# Substitutions in a minibinder against cytidine deaminase

Target, cytidine deaminase from Actinomycetes: MDLYDSELEVIDVAESLAATLGADENHTVAAAVMDTYGRIHTGVNVHHFTGGPCAELVAIGNAAAAGAGPLVTIAAAGDGGRGLLSPCGRCRQVILDLHPDALVAVPRSGAAGPASSPSLLRGDHLGEEEPDRAVAGIPLARPCFGLFRTYRARAAAR

Starting minibinder, 78 residues: RLAERLAGMTSAELYDLARRYIERAEERGPSEELIEVLDAIMRILDRRAMRALRSGDVNPPEYFQLRFQFYRIARRLN

Backbone model:
């Protein structure tokens, strides 16, 4: 299944914002998120050794400040033409906890695929998170969400 | 065929149809056939919604709320 035009728009916004970065090493990633009103909220990361927020977290905070409810689509892109970036582990956990039904656009995994070949993450292995009692020690075991669809041609992101 | 029939429907008719499918899926769980029908409906509604937003017309909040519900249901299948 191909992405919807609104999902492509979120990706375009993130990549366009990222294209304005590069002069300041403290801001190297841009994110865009779409809420259930179709509004797009943006953010850029704050890089700092004390653990500054990823672009996704800044965009989520901006959406919350604007009164957004749940989010439907999330994308982040790197400066210097790096294209889409997968969320880091912290962002994955925050997205899972706050916006579990959102789809995150991620680059196609595999050999050297260009960063501009995105796919959506699937959340299909939430069941694996606790197949038995061995899961009971892993508070961040959940992936942030699932791959629902890909664009630009692709095998599932798994 | 299905896509042609759906494309001839008004947005209001498509919203009502999708709501019925979503309600069924919430009660009984999704199926691959139900997800395919909902995806076809959402693709038409998404195109219409984005055209309206780009032209500065009314923001169609019902569509984005509906798509959010669809994603919740589709996630249960995968």
């Amino acid at each position: 299944m191909d992405l919807y035009d609104s999902e492509l728009e979120v990706i375009d916004v993130a990549e366009s914002l990222a294209a304005t970065l590069g002069a300041d090493e403290n801001h190297t990633v841009a994110a865009a998120v779409m809420d259930t009103y179709g509004r797009i909220h943006t953010g850029v990361n704050v890089h700092h050794f004390t653990g500054g927020p990823c672009a996704e977290l800044v965009a989520i905070g901006n959406a919350a400040a604007a009164g957004a409810g749940p989010l439907v689509t999330i994308a982040a892109a790197g400066d210097g033409g790096r294209g889409l970036l997968s969320p880091c582990g912290r962002c994955r956990q925050v997205i899972l906890d706050l916006h579990p039904d959102a789809l995150v656009a991620v680059p196609r995994s595999g050999a050297a695929g260009p960063a501009s070949s995105p796919s959506l993450l699937r959340g299909d292995h939430l069941g694996e998170e606790e197949p038995d009692r061995a899961v009971a020690g892993i508070p961040l075991a959940r992936p942030c969400f699932g791959l629902f669809r890909t664009y630009r041609a692709r095998a599932a992101a798994r | 065929r299905l896509a042609e029939r759906l494309a001839g429907m008004t947005s209001a008719e498509l919203y009502d149809l999708a709501r019925r499918y979503i309600e069924r899926a919430e009660e009984r769980g999704p199926s691959e056939e139900l997800i395919e029908v909902l995806d076809a409906i959402m693709r038409i509604l998404d195109r219409r919604a984005m055209r309206a937003l780009r032209s500065g017309d009314v923001n169609p909040p019902e569509y984005f709320q509906l798509r959010f519900q669809f994603y919740r249901i589709a996630r249960r299948l995968n």

The site combines the target's acidic N-terminal segment, around Tyr4, with a partly nonpolar patch formed by its Met34, Thr36, Tyr37, Pro70 and Val72 and bordered by its Asp101. The binder's third helix lies along the segment, and its fourth helix covers the patch.

All structures and outcomes here are computed predictions, not experimental measurements. Each step alters the current lead, initially the starting design. Residues belong to the binder unless marked as the target's.

## Step 1: D39G and R43Y

Asp39 hydrogen-bonds to target Tyr4, and Arg43 to the backbone of target Asp2 and Leu3. The variant ranks lower than the starting design. Gly39 only grazes the target, Tyr43 rests against target Met1 and Tyr4, and the binder shifts. Packing apparently cannot replace the lost hydrogen bonds.

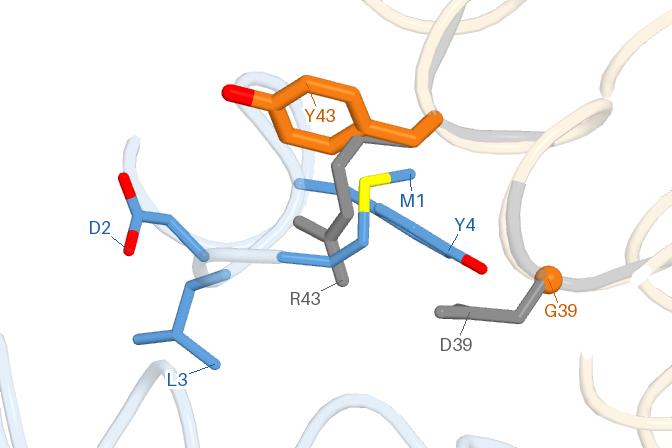
D39G and R43Y near target Met1 to Tyr4, with the old binder overlaid on the new pose (old side chains gray, new orange, target residues blue). Only one of the repeated predictions is pictured each time, with dashes for its possible hydrogen bonds; the text goes by what most predictions agree on, which may be fewer bonds.

## Step 2: R1S and N78Q

Neither terminal residue, Arg1 or Asn78, holds a steady target contact. The pair is computed to be favorable, and the variant becomes the current lead. Gln78 hydrogen-bonds to the backbone of target Pro143 and touches target Gly146, while the pose shifts and Arg54 loses its salt bridge to target Glu9. Glutamine's extra reach may help, although its effect cannot be separated from that of Ser1, which stays free.

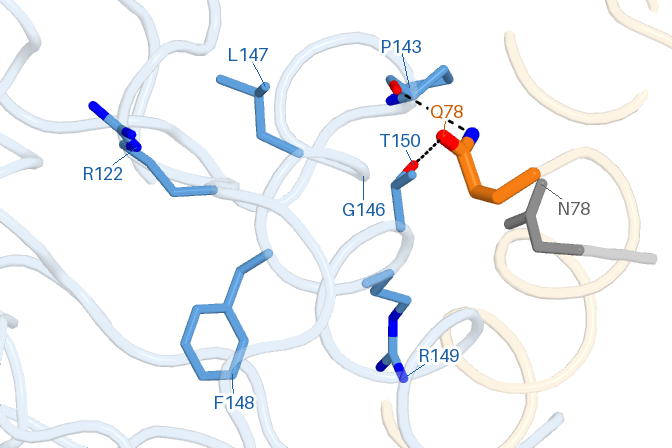
N78Q beside target Pro143 and Gly146.

## Step 3: F64I and F68Y

In the fourth helix, Phe64 lies against target Met34, Thr36 and Gly38, and Phe68 against target Thr36, Pro70 and Asp101. This variant scores far below the current lead. Ile64 reaches only target Thr36 and Val72, while Tyr68 gains a hydrogen bond to target Asp101. A branched side chain probably covers the patch less well than a flat ring.

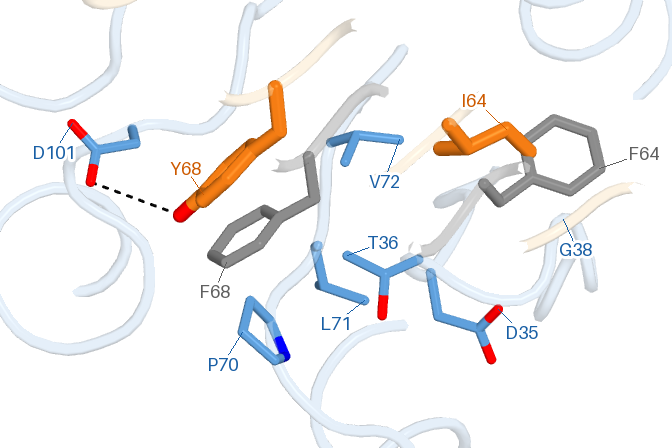
F64I and F68Y among target Thr36, Pro70, Val72 and Asp101.

## Step 4: F64H and F68V

The same phenylalanines, which share target Thr36, become histidine and valine. The result is a much poorer predicted binder. His64 touches target Thr36 and Val72, Val68 meets target Asp101 and Leu103, and in the shifted pose Tyr71 loses its hydrogen bond to target Glu7. Reduced nonpolar coverage is a likely cause.

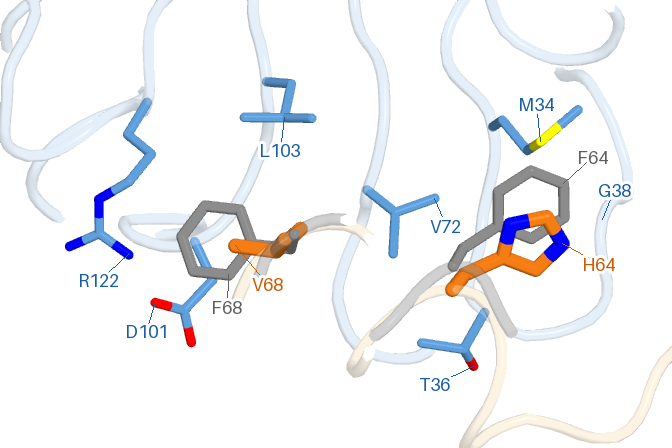
F64H and F68V near target Thr36, Val72 and Leu103, with the old binder overlaid on the new pose.

## Step 5: I35M and P61S

Ile35, in the third helix, has no steady partner, while Pro61, early in the fourth, rests on target Tyr37. Together the substitutions are computed to be unfavorable. Ser61 keeps that contact and Met35 adds none. Proline's rigid, nonpolar ring may suit the tyrosine better, but the contacts do not settle it.

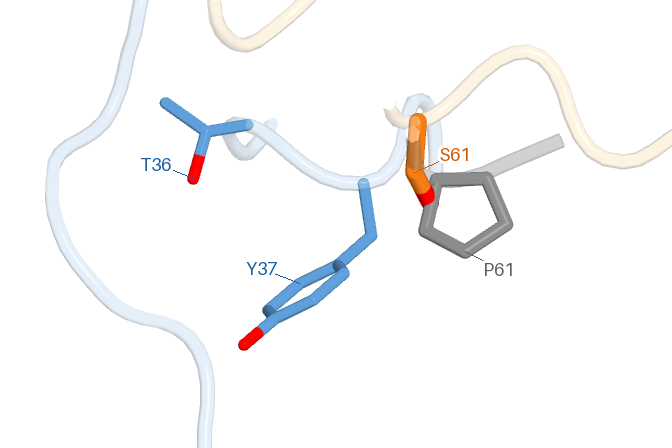
P61S beside target Thr36 and Tyr37.

## Step 6: E27D and N59Q

Glu27 in the second helix and Asn59 in a loop lack steady target contacts in the current lead. The variant ranks lower. Neither replacement engages the target, and Arg54 regains its salt bridge to target Glu9, so the contacts leave the decline unexplained.

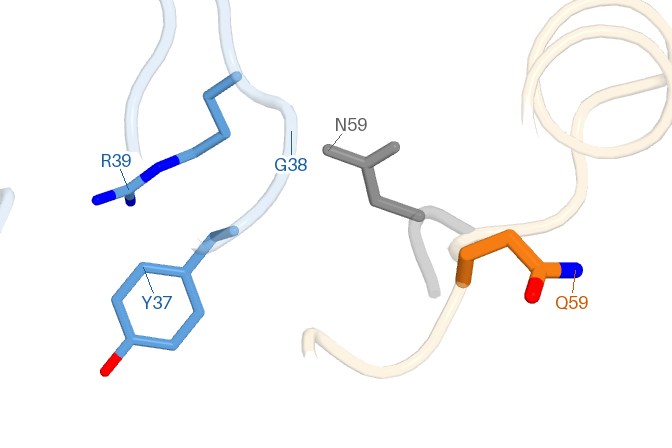
N59Q near target Tyr37, Gly38 and Arg39.

## Step 7: N59D and Q65S

Asn59 has no steady partner, and Gln65 in the fourth helix only brushes target Thr36 and Tyr37. This design is predicted to bind worse. Neither new residue holds a contact, and the pose shifts. Extra negative charge near an acidic site, or serine's weaker helix preference, could contribute.

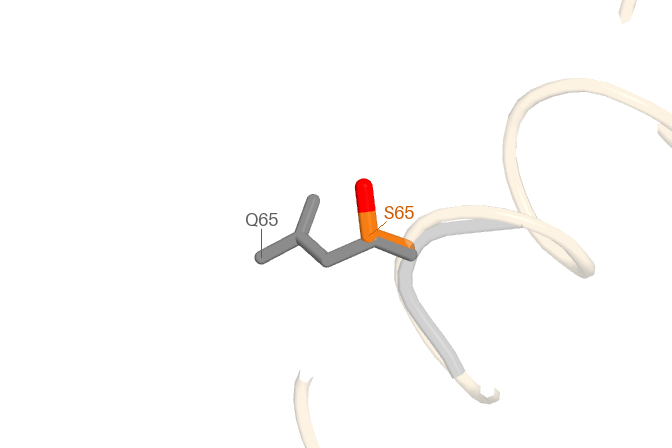
Q65S, with the old binder overlaid on the new pose and no target residue near enough to draw.

## Step 8: M50H and P61H

Met50 in the third helix lies across target Asp5, Ser6 and Glu9, and Pro61 meets target Tyr37. The double histidine variant scores below the current lead. His50 hydrogen-bonds to target Glu9 but leaves target Ser6, while His61 adds hydrogen bonds to target Thr36. These bonds may not repay the cost of stripping water from polar groups.

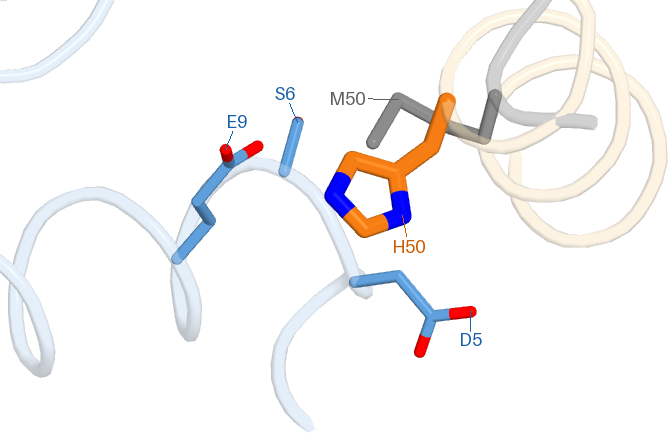
M50H against target Asp5, Ser6 and Glu9.

## Step 9: D46L and F68R

Asp46 hydrogen-bonds to the backbone of target Asp5 and Ser6 and to that serine's hydroxyl. Phe68 spans target Thr36, Pro70 and Asp101. Replacing both is computed to be strongly unfavorable. In a shifted pose, Leu46 packs without hydrogen bonds and Arg68 touches only target Asp101. Aspartate probably caps the exposed backbone amides at the start of the target helix, which leucine cannot do, though lost aromatic packing may also matter.

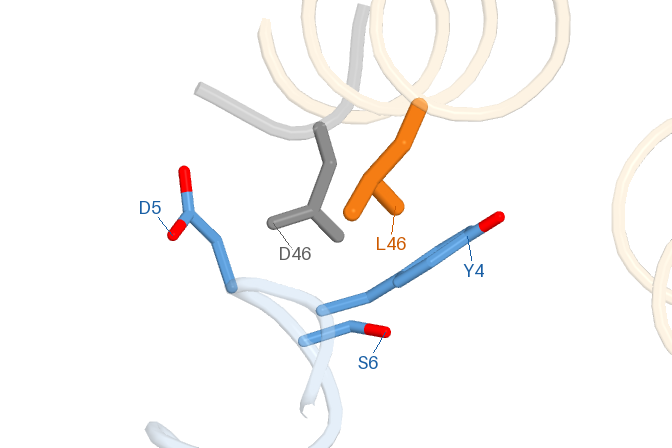
D46L beside target Tyr4, Asp5 and Ser6.

## Step 10: D39E and R75K

Asp39 hydrogen-bonds to target Tyr4, and Arg75 in the fourth helix forms a salt bridge with target Asp101. The variant ranks far lower. Both interactions survive, and Glu39 adds packing against target Met1 and Tyr4, so the contacts do not explain the drop. Side-chain length and shape may matter even when charge is conserved.

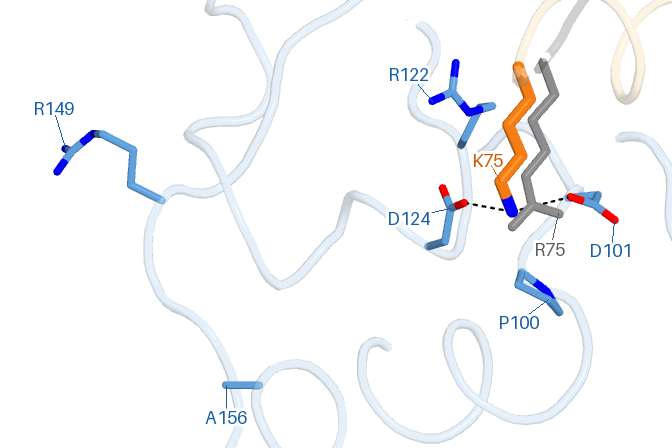
R75K near target Pro100, Asp101 and Asp124.

## Step 11: R47N and R67E

Arg47 in the third helix skims target Asp5, while Arg67 in the fourth leans on target Tyr4 and hydrogen-bonds to target Ser6. The variant scores far above the current lead and takes its place. Asn47 hydrogen-bonds to target Asp5, Glu67 keeps the bond to target Ser6, and Arg75 gains contact with target Asp124.

Simple charge matching would suggest the opposite outcome, since two arginines leave an acidic site and Glu67 sits near target Glu7. Shorter polar side chains may fit better here, but neither substitution can be credited alone.

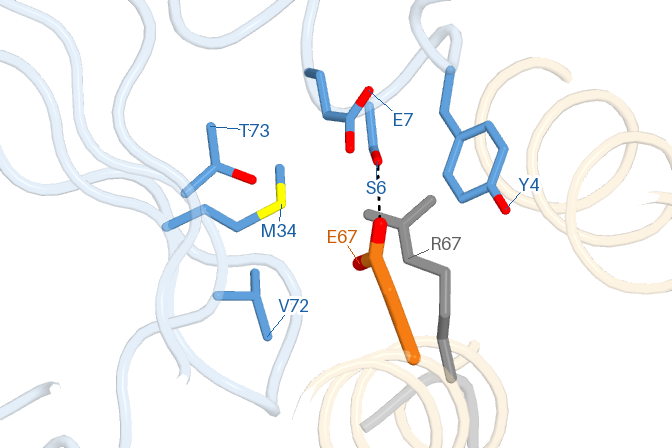
R67E beside target Tyr4, Ser6 and Glu7.

## Step 12: F68Y and Y71N

Phe68 covers target Thr36, Pro70, Val72 and Asp101. A helical turn away, Tyr71 hydrogen-bonds to target Glu7 and touches target Val72 and Leu103. The variant ranks about level with the current lead, which is retained. Tyr68 preserves most of the ring's packing, and Asn71 hydrogen-bonds to the backbone of target Val72, perhaps offsetting contacts lost elsewhere. Tolerance of Tyr68 here points toward F64I as the main liability in step 3.

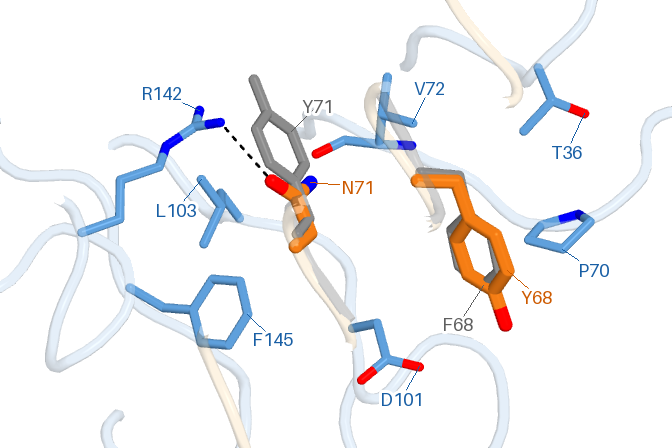
F68Y and Y71N among target Thr36, Pro70, Val72 and Leu103.

## Step 13: F70W and L77F

Phe70 in the fourth helix contacts target Tyr4 and Phe145, and Leu77 in the tail grazes target Leu140 and Phe148. Enlarging both gives a poorer predicted binder. Trp70 hydrogen-bonds to target Tyr4 and still meets target Phe145, while Phe77 only brushes target Arg152. The added bulk seems to bring no useful packing.

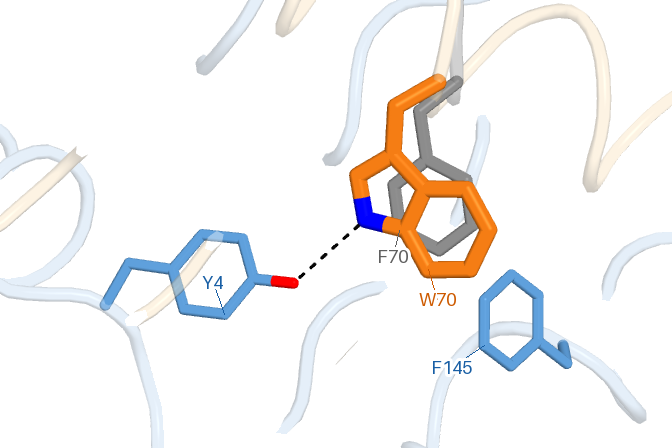
F70W with target Tyr4 and Phe145.

## Step 14: E32I and E36M

Both glutamates, early in the third helix, rest against target Leu140. Predicted binding is essentially unchanged, and the current lead stays. Ile32 scarcely reaches that leucine, Met36 holds no contact, and Asp39 gains a backbone hydrogen bond with target Tyr4. This edge of the interface appears to contribute little.

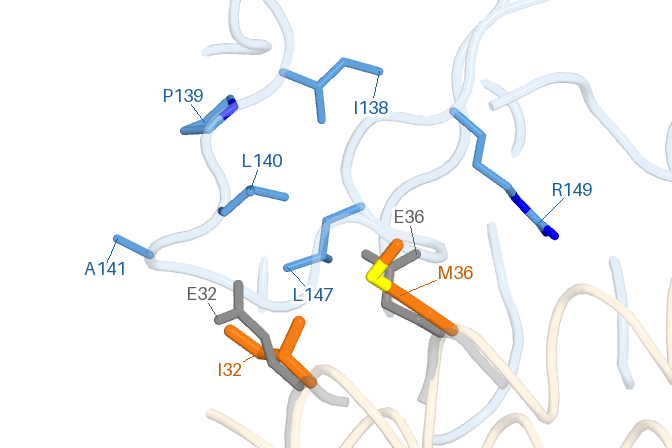
E32I and E36M near target Pro139, Leu140 and Ala141.

## Step 15: D39V and M42R

Asp39 and Met42 both contact target Tyr4, and Asp39 also touches target Arg142. The variant is predicted to bind far worse. No reliable bound arrangement emerges, so its contacts are unknown. Removing a hydrogen bond while placing a charge at a packing position plausibly spoils the fit around the tyrosine.

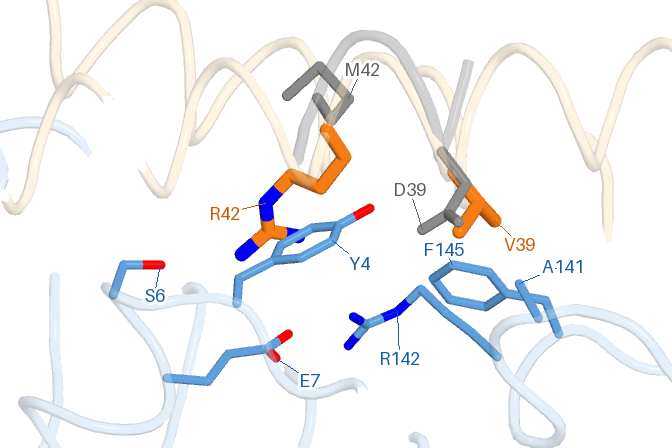
D39V and M42R overlaid on the earlier design's pose, near target Tyr4 and Arg142.

## Step 16: R72D and L77I

Arg72 in the fourth helix lies against target Asp101, and Leu77 lightly touches target Leu140 and Phe148. This pair scores far below the current lead. Neither replacement holds a contact, the binder moves, and Glu67 loses its bond to target Ser6. Repulsion between Asp72 and target Asp101 is a reasonable suspect.

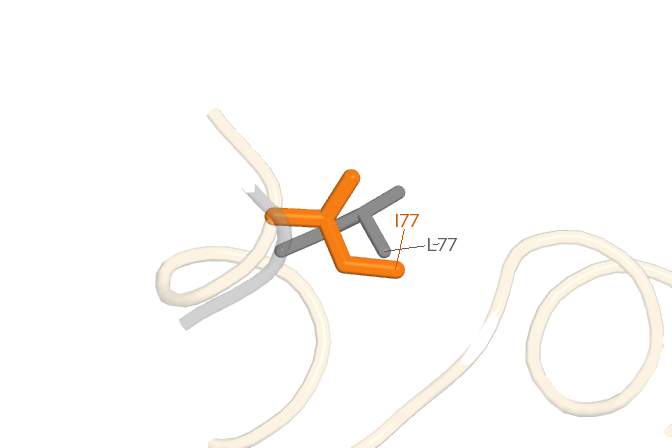
L77I, with the old binder overlaid on the new pose and no target residue within drawing range.

## Step 17: E67K and R75F

Glu67 hydrogen-bonds to target Ser6, while Arg75 forms salt bridges with target Asp101 and Asp124. The substitutions are computed to be highly unfavorable. As the pose shifts, Lys67 pairs with target Glu7 and Arg72 with target Asp101, and Phe75 settles on target Leu103 and Ile138. The new ion pairs apparently cannot replace those of Arg75, and a long cation may also fit position 67 poorly.

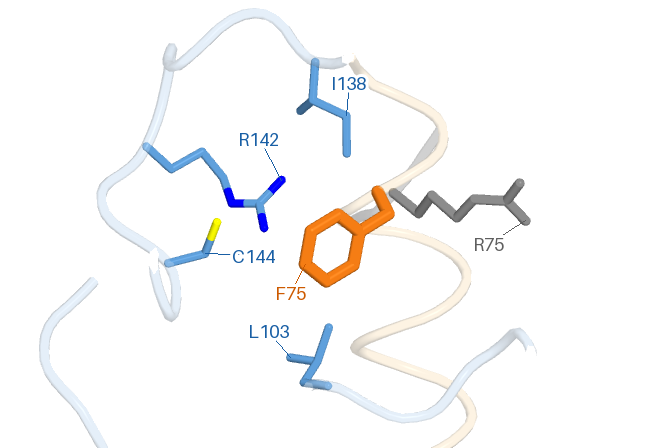
R75F near target Leu103 and Ile138, with the old binder overlaid on the new pose.

## Step 18: D46L and F64K

Asp46 hydrogen-bonds to target Asp5 and Ser6, and Phe64 covers target Met34 and Thr36 to Gly38. The variant ranks far lower and cannot be placed on the target with confidence. It probably loses a polar anchor on one helix and a nonpolar anchor on the other.

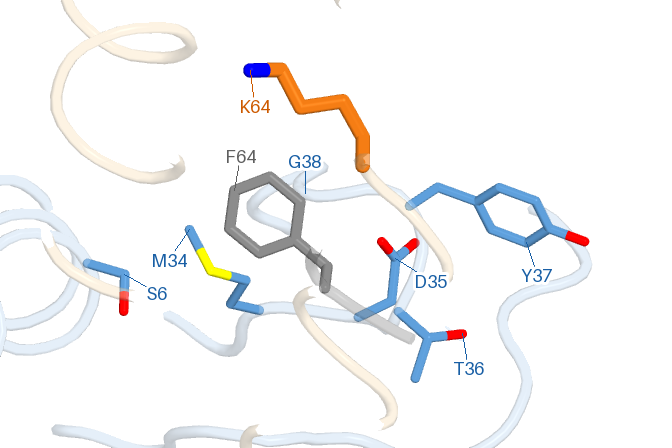
F64K overlaid on the earlier design's pose, near target Met34, Thr36 and Tyr37.

## Step 19: M42V and Y71M

Met42 touches target Tyr4, while Tyr71 contacts target Glu7, Val72 and Leu103. The result is a far poorer predicted binder. Both replacements meet target Tyr4, but Met71 makes no hydrogen bond to target Glu7, and the shifted binder draws Phe64 off target Met34 and Thr36. Position 71 may need a polar group, as tyrosine and asparagine provide, although valine could also weaken the third helix.

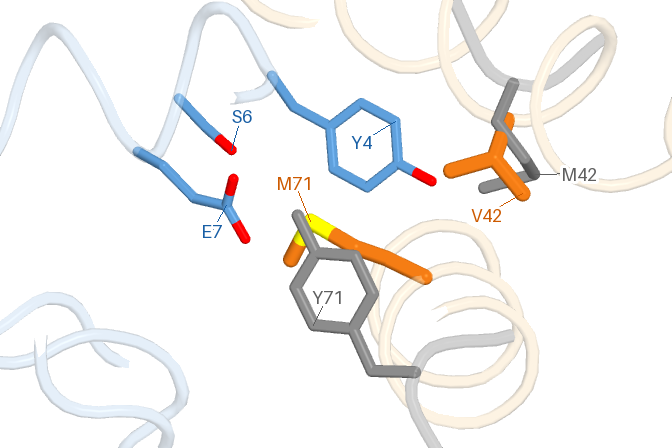
M42V and Y71M near target Tyr4, Ser6 and Glu7, with the old binder overlaid on the new pose.

## The resulting design

The best design is the lead from step 11, which carries R1S, R47N, R67E and N78Q and ranks far higher than the start. Its interface is predicted with confidence, although the Gln78 contacts of step 2 no longer appear.

Final sequence: SLAERLAGMTSAELYDLARRYIERAEERGPSEELIEVLDAIMRILDNRAMRALRSGDVNPPEYFQLEFQFYRIARRLQ

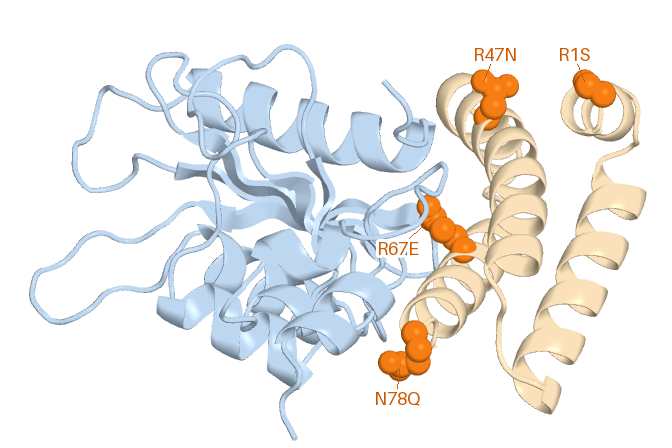
The final complex, with the target pale blue, the binder pale orange and the side chains that differ from the start as orange spheres.

## What this target wants from a binder

Because the substitutions come in pairs, preferences at single positions are inferences. On the third helix, the predictions favor Asp39, Met42 and Arg43 around target Tyr4, Asp46 at the backbone of target Asp5 and Ser6, and flexible, nonpolar Met50 alongside. They strongly prefer the shorter hydrogen-bonding pair Asn47 and Glu67 to two arginines.

On the fourth helix, they favor Pro61 against target Tyr37, phenylalanine at 64 and an aromatic ring at 68 over the nonpolar patch, and a hydrogen-bonding side chain at 71. Arginines at 72 and 75 suit the acidic region around target Asp101 and Asp124. Positions 32 and 36 appear more tolerant.

The changes to avoid, by these predictions, are making the polar anchors hydrophobic, shrinking or charging the rings at 64 and 68, and facing target Asp101 with another acid. Neither a conserved charge nor an added hydrogen bond is enough to ensure that predicted binding holds.